# Reshaping a minibinder against a Pedobacter short chain dehydrogenase

The target, a short chain dehydrogenase from Pedobacter (possibly one domain of it): MTLEKNTLAVVLNGSSLQGITAAKNLIHQYNRVLLVGHDRTELKAAMTEIAKQCPADKILYVEADLTRKSELAKLICLVKDKFGGADYVENCMQIEDATALAAFQTALKAFEEAALNSLQLA

The starting binder, 63 residues long: QKEFKILLILLYEFLEDKDGKPRMKYNIKSEDDGKFKEEEYSNSEAFEWLIKSLKKFLKILKQ

This is the structural model for those sequences.
């Protein structure tokens, strides 16, 4: 579907191996892919790797620590304010601690409800 | 209503977090020259967007 030229997929922990793999698939389904991670150097390396198979202007990044609620909240604002919202979210975070995982899953649900454009419930 | 509640929660999170990063680095394509540039998204920019969005919802409710 080529009529939706501003579609955006967001990959959480996008510089990870899992994140890069997901982004390589998503870049064929969405106009732009936004990689989110806490290490800017790793994000830029991931962008370079993905750009081998798509125009470089389809890959974007945000440096954020997704374990902090305030940074996740600011990410929602950034995505809505500067990118017009997201159309898909891929979660590639690897969290081993059960308490931290549960907290992140709650925050992720709020992120999806706030950031996704097309969630119907209009 | 659901989005309005989410916006209020986001505003609360910004008011409560004293240790969050003051700026969030990202890249975006410039509409002027088509080149990518790195930008910073500040707490104040996020707060301004939240207030603007809340005002839009309040306007709708006043209709």
């Amino acid at each position: 579907m080529t009529l939706e030229k501003n579609t955006l997929a967001v990959v959480l922990n996008g510089s990870s191996l899992q994140g890069i793999t997901a982004a390589k698939n998503l870049i064929h389904q969405y106009n732009r892919v936004l990689l989110v991670g806490h290490d800017r150097t790793e994000l830029k390396a991931a962008m370079t790797e993905i750009a081998k198979q798509c125009p470089a202007d389809k890959i974007l990044y945000v440096e954020a620590d997704l374990t902090r609620k305030s940074e996740l909240a600011k990410l929602i604002c950034l995505v809505k304010d500067k990118f017009g919202g997201a159309d898909y979210v891929e979660n590639c975070m690897q969290i081993e601690d059960a308490t931290a995982l549960a907290a992140f899953q709650t925050a992720l649900k709020a992120f999806e409800e706030a950031a996704l454009n097309s969630l119907q419930l209009a | 209503q659901k989005e309005f509640k989410i916006l209020l929660i986001l505003l609360y999170e910004f008011l409560e977090d004293k240790d969050g990063k003051p700026r969030m680095k990202y890249n975006i394509k410039s509409e002027d020259d088509g080149k990518f540039k790195e930008e910073e998204y500040s707490n104040s920019e996020a707060f301004e967007w939240l207030i603007k969005s809340l005002k839009k919802f309040l306007k709708i409710l006043k209709q």

The site centred on a target strand, Ile59 to Ala64, and the neighbouring helix, Lys69 to Phe83. The binder's first strand paired with the target strand, while its two helices and second strand gathered around the target helix. Every structure, gain, loss and tie described here was a computational prediction, not a measurement.

Each variant was built on the baseline, the best design up to that point, and compared with it.

## 1. Tyrosine 26 to aspartate

The verdict on tyrosine 26 to aspartate was a far weaker predicted binder. Tyr26, on the binder's first strand, had rested against the target's Val62, Leu78, Lys82 and Phe83. Aspartate kept no lasting contact, and the binder shifted. A short, charged side chain was probably a poor substitute for a ring on this largely hydrophobic patch.

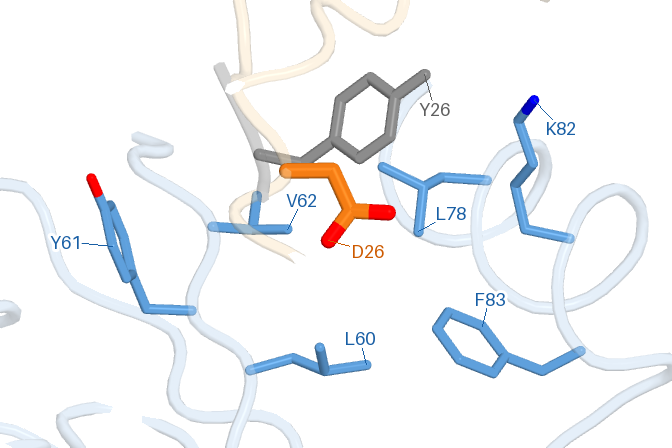
Tyrosine 26 to aspartate near Val62, Leu78 and Phe83, with the old side chain gray, the new one orange and target residues blue. Here and below, any dashes link polar atoms that lie close in one sampled model; only those that persist from model to model count as bonds in the text.

## 2. Phenylalanine 14 to leucine, asparagine 27 to tyrosine

With phenylalanine 14 to leucine and asparagine 27 to tyrosine, predicted affinity increased. On the binder's first helix, Leu14 kept the contacts with target Ala73 and Lys74 but gave up Cys77. On the strand, Tyr27 preserved the backbone pairing with target Tyr61, lost Leu60, and reached Arg40 with packing and a hydrogen bond. Either substitution could have supplied the gain, and both entered the baseline.

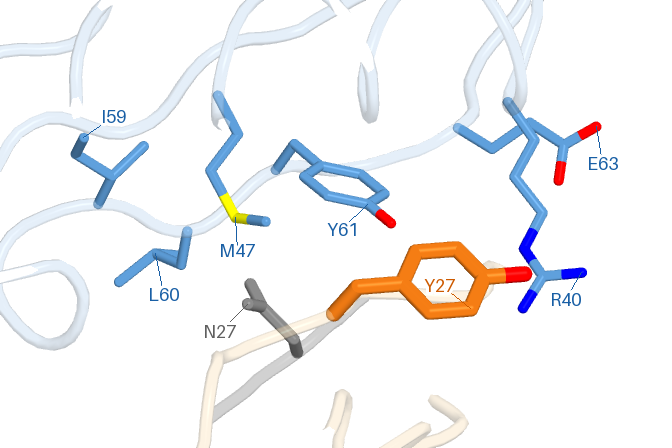
Asparagine 27 to tyrosine, with target Arg40, Leu60 and Tyr61.

## 3. Lysine 25 to proline, tyrosine 41 to arginine

Combining lysine 25 to proline with tyrosine 41 to arginine sharply lowered predicted affinity, leaving no reliable binding position. Binder Lys25 had paired through its backbone with target Glu63, and proline lacks the amide hydrogen used in strand pairing. Tyr41, on the second strand, had lain along target Lys74, Cys77, Leu78, Asp81 and Lys82, hydrogen bonding to Asp81 and the Cys77 backbone. Either disruption might have been enough.

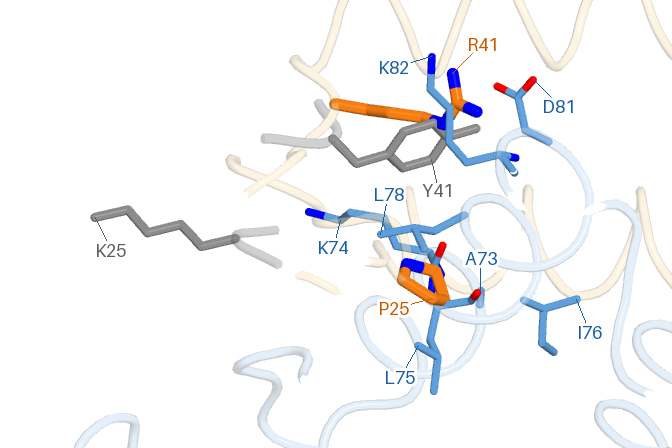
Tyrosine 41 to arginine and lysine 25 to proline, overlaid on the earlier pose, with target Lys74, Leu78 and Asp81.

## 4. Lysine 29 to phenylalanine

Lysine 29 to phenylalanine left the modelled hold much looser. Lys29, on the binder's first strand, had touched target Met47 and Ala56. The variant could not be placed with confidence, and those old contacts did not explain so large a loss.

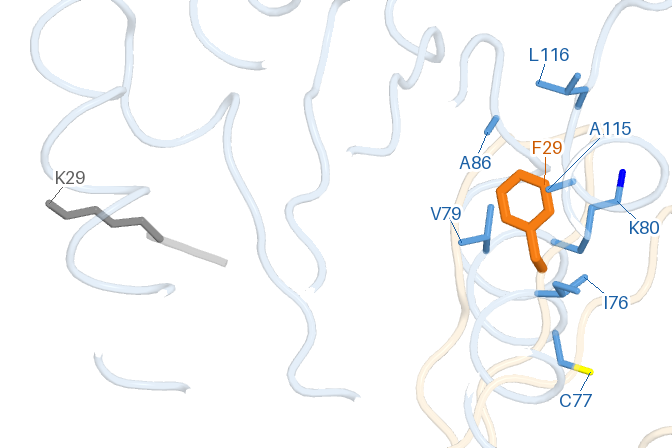
Lysine 29 to phenylalanine, overlaid on the earlier pose, with target Ile76, Cys77 and Lys80.

## 5. Tyrosine 27 to serine

Tyrosine 27 to serine gave a roughly equivalent binder in the prediction. Serine lost target Arg40 but kept the backbone pairing with Tyr61 and added a hydrogen bond to that residue's backbone. This suggested that strand pairing mattered more here than a large ring. Tyr27 stayed.

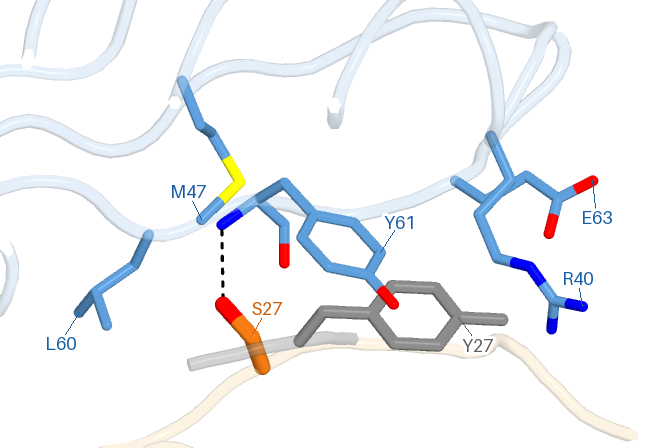
Tyrosine 27 to serine, with target Arg40 and Tyr61.

## 6. Glycine 20 to isoleucine

For glycine 20 to isoleucine, computed affinity rose. Gly20, in the loop after the binder's first helix, had only grazed target Arg68. Isoleucine settled against Ser70 and Lys74, plausibly covering surface that glycine had left bare. Although charged at its tip, lysine has a hydrocarbon stem that suits such packing. Ile20 joined the baseline.

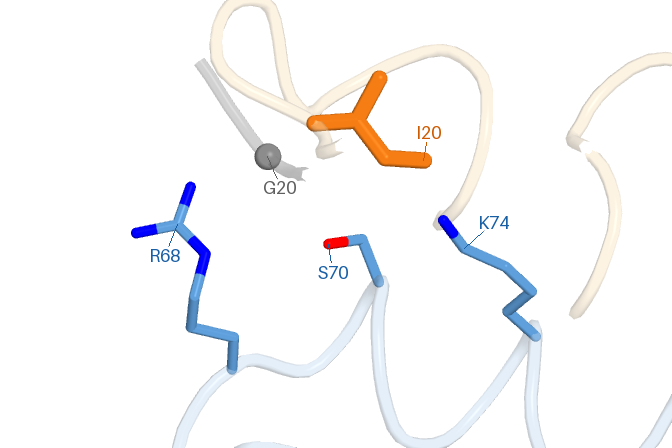
Glycine 20 to isoleucine, with target Arg68, Ser70 and Lys74.

## 7. Leucine 10 to methionine, leucine 14 to asparagine

With leucine 10 to methionine and leucine 14 to asparagine, predicted affinity fell far below the baseline. The two leucines had pressed the binder's first helix against target Ala73, Lys74 and Ile76. Flexible Met10 merely brushed Ile76, and polar Asn14 scarcely reached Ser70 and Ala73. Binder Ile20 and Tyr41 also lost Lys74, suggesting a wider loosening that neither substitution could be blamed for alone.

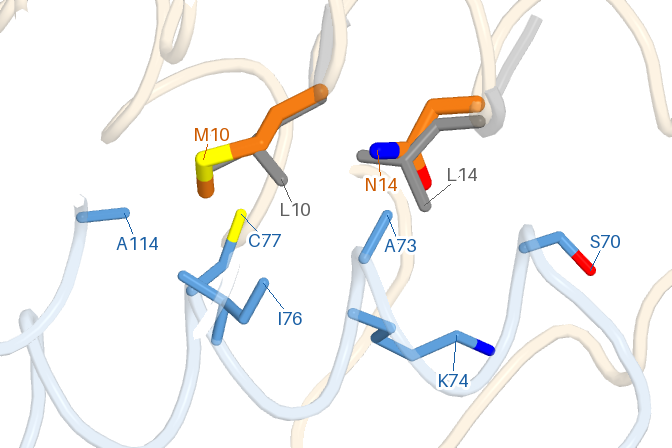
Leucine 10 to methionine and leucine 14 to asparagine, with target Ala73, Lys74 and Ile76.

## 8. Isoleucine 20 to glutamine, lysine 25 to tyrosine

Isoleucine 20 to glutamine plus lysine 25 to tyrosine left the predicted grip much weaker. Gln20 lost the packing against target Ser70 and Lys74. Tyr25 kept the backbone bond to Glu63 and gained Arg40, but binder Tyr26 lost target Phe83. Removing the loop's hydrophobic contact was a plausible cause, though the pair did not isolate it.

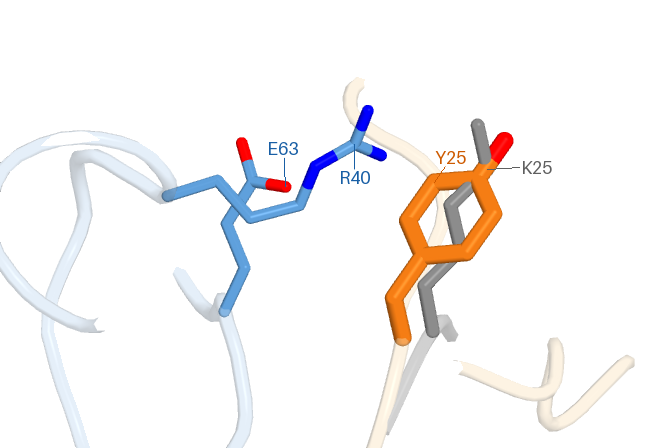
Lysine 25 to tyrosine, with target Arg40 and Glu63.

## 9. Lysine 21 to asparagine, arginine 23 to valine

Lysine 21 to asparagine with arginine 23 to valine was predicted to bind about as well as the baseline. In the binder's loop, Asn21 retained the backbone hydrogen bond to target Lys74 and added a hydrogen bond to Glu71. Val23, like the arginine, hardly met Lys74. The extra bond brought no clear net benefit, and neither substitution was kept.

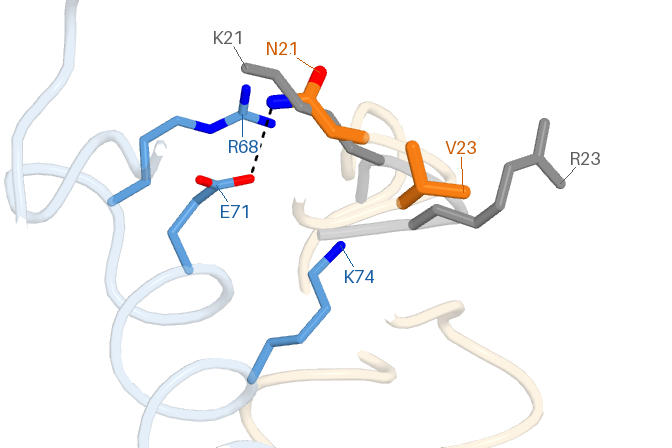
Lysine 21 to asparagine and arginine 23 to valine, with target Glu71 and Lys74.

## 10. Arginine 23 to serine

With arginine 23 to serine, predicted affinity was maintained. Both side chains only skimmed target Lys74 from the binder's first strand, so there was apparently little to lose. Arg23 remained.

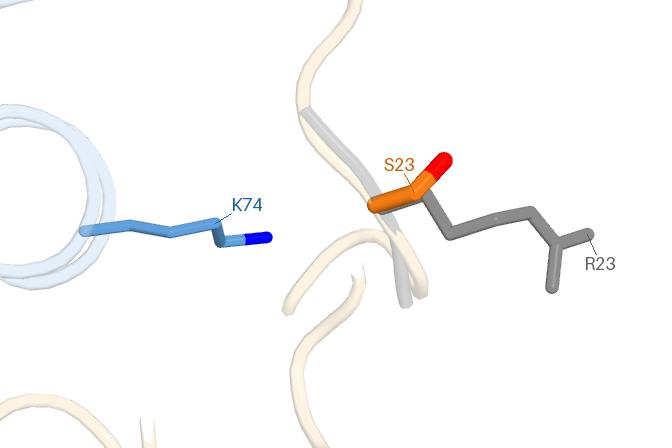
Arginine 23 to serine, with target Lys74.

## 11. Leucine 14 to glutamate, arginine 23 to valine

Pairing leucine 14 to glutamate with arginine 23 to valine cut predicted affinity steeply, and no dependable pose emerged. Since Val23 had been tolerated in variant 9, Glu14 was the likelier cause. It put a charge where leucine had packed against target Ala73 and Lys74, and the nearby lysine apparently could not compensate.

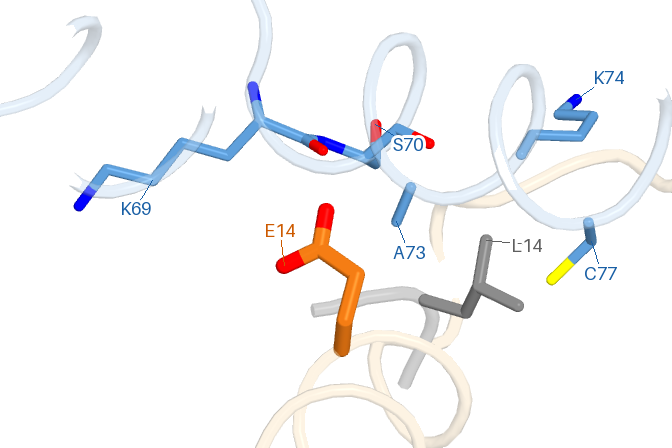
Leucine 14 to glutamate, overlaid on the earlier pose, with target Ala73, Lys74 and Cys77.

## 12. Lysine 29 to phenylalanine, phenylalanine 36 to histidine

Lysine 29 to phenylalanine together with phenylalanine 36 to histidine tightened the modelled hold, and both were carried forward. Phe29 touched target Ala56 and Asp57, as the lysine had in this baseline. On the second strand, His36 kept Met47 and Tyr61, added Ala56, and hydrogen bonded to the Ile59 backbone, which a phenylalanine ring cannot do.

Phe29 had fared badly alone in variant 4, so its effect seemed to depend on context, perhaps His36 or the newer Ile20. His36 was never tested separately.

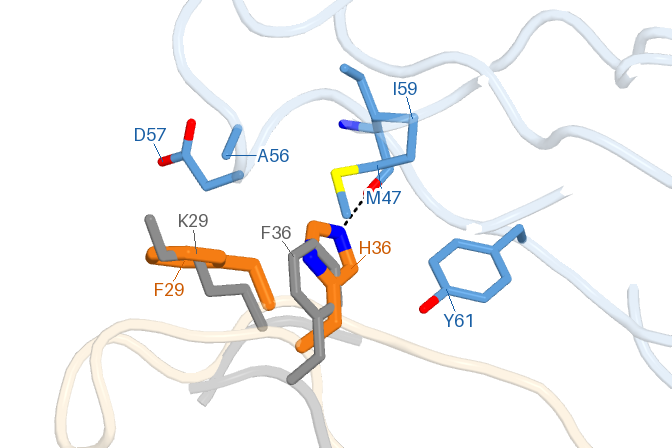
Lysine 29 to phenylalanine and phenylalanine 36 to histidine, with target Met47, Ala56, Asp57, Ile59 and Tyr61.

## 13. Arginine 23 to serine

On the updated baseline, arginine 23 to serine gave a comparable predicted binder. Contact with target Lys74 was again marginal for both residues, and the substitution was not adopted.

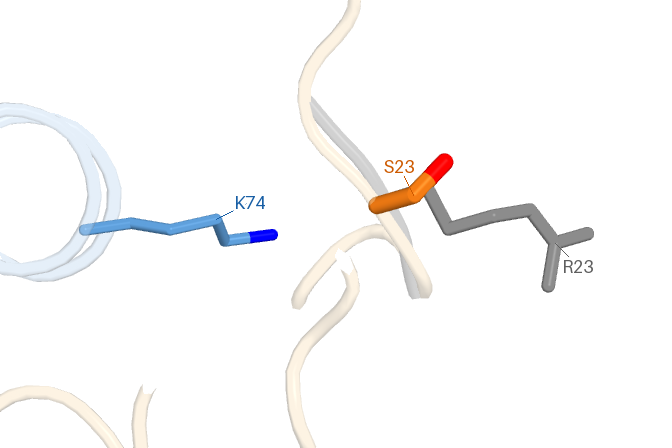
Arginine 23 to serine, beside target Lys74.

## 14. Lysine 2 to arginine

With lysine 2 to arginine, computed affinity held about level. Lys2, at the start of the binder's first helix, had only a fleeting contact with target Glu113, and arginine formed no stable one. This edge seemed to contribute little, and Lys2 stayed.

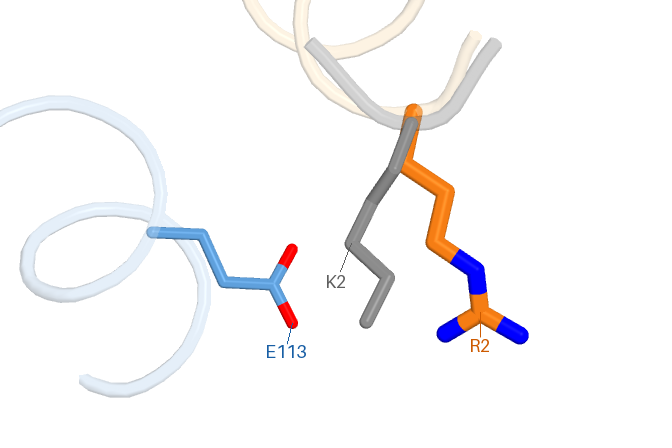
Lysine 2 to arginine, with target Glu113.

## 15. Leucine 10 to lysine, isoleucine 20 to methionine

Leucine 10 to lysine with isoleucine 20 to methionine dropped predicted affinity well below the baseline. Met20 preserved the packing on target Ser70 and Lys74, whereas Lys10 lost Ala73 and Ile76. That pointed to position 10, where a charged side chain faced a nonpolar patch, although methionine may have contributed.

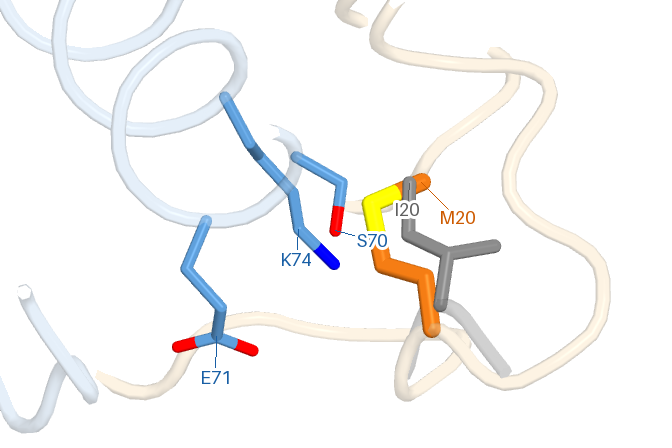
Isoleucine 20 to methionine, with target Ser70 and Lys74.

## 16. Tryptophan 49 to tyrosine

Tryptophan 49 to tyrosine left the predicted hold much as it was. From the binder's second helix, both rings covered target Cys77, Lys80 and Asp81, so the smaller aromatic apparently sufficed. Trp49 was retained.

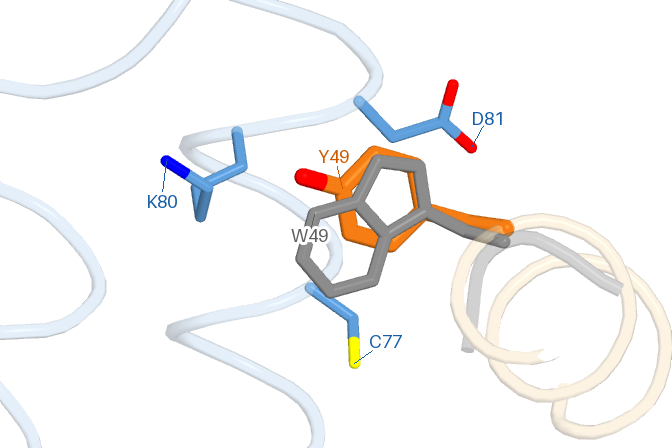
Tryptophan 49 to tyrosine, with target Cys77, Lys80 and Asp81.

## 17. Glutamate 13 to aspartate

Glutamate 13 to aspartate produced an essentially equivalent binder in the model. Shortening this first-helix side chain preserved its charge and its contact with target Lys69. The baseline kept Glu13.

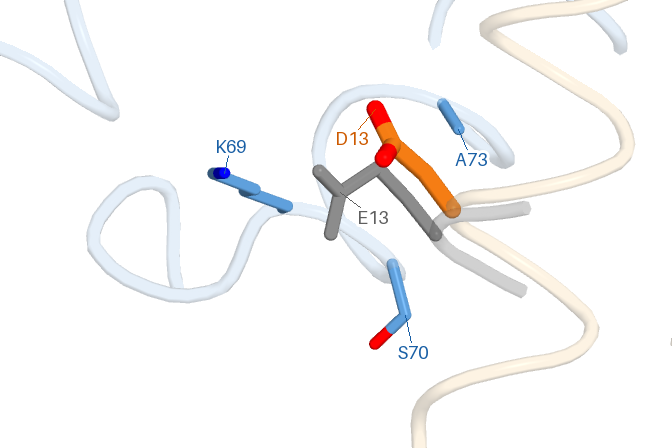
Glutamate 13 to aspartate, with target Lys69, Ser70 and Ala73.

## What this target wants from a binder

The best design came from variant 12 and carried Leu14, Ile20, Tyr27, Phe29 and His36. It was predicted to bind far better than the start, with a confidently modelled interface.

Its sequence: QKEFKILLILLYELLEDKDIKPRMKYYIFSEDDGKHKEEEYSNSEAFEWLIKSLKKFLKILKQ

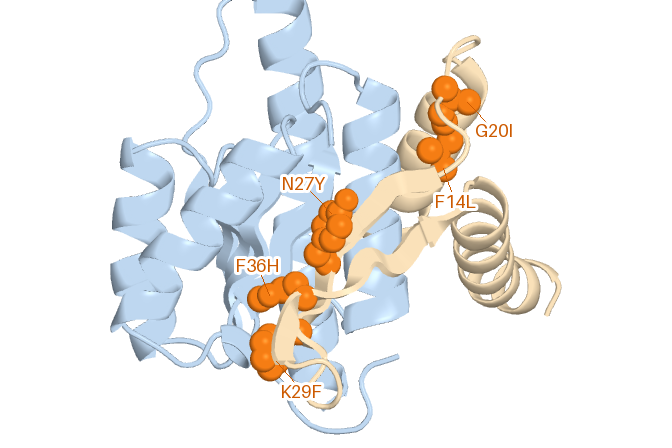
The final complex, with the target pale blue, the binder pale orange and side chains that differ from the start as orange spheres.

The predictions favored a binder strand paired through positions 25 and 27 with target Glu63 and Tyr61. Beside it, binder Tyr26 supplied a ring for Val62, Leu78 and Phe83, and Met24, never varied, packed between the target's strand and helix.

Along that helix, they favored leucines at binder positions 10 and 14 and a hydrophobic residue such as isoleucine at 20. Binder Tyr41 combined broad packing with hydrogen bonds, and either tryptophan or tyrosine served at 49. Near target Ala56 and Ile59, Phe29 and His36 were favored as a pair. Binder positions 2, 13, 21, 23 and 27 tolerated the replacements tried.

The models argued against aspartate at 26 and against introducing Phe29 alone. With less certainty, because the substitutions came in pairs, they also disfavored polar or charged residues at 10, 14 and 20, proline in the pairing strand, and arginine at 41.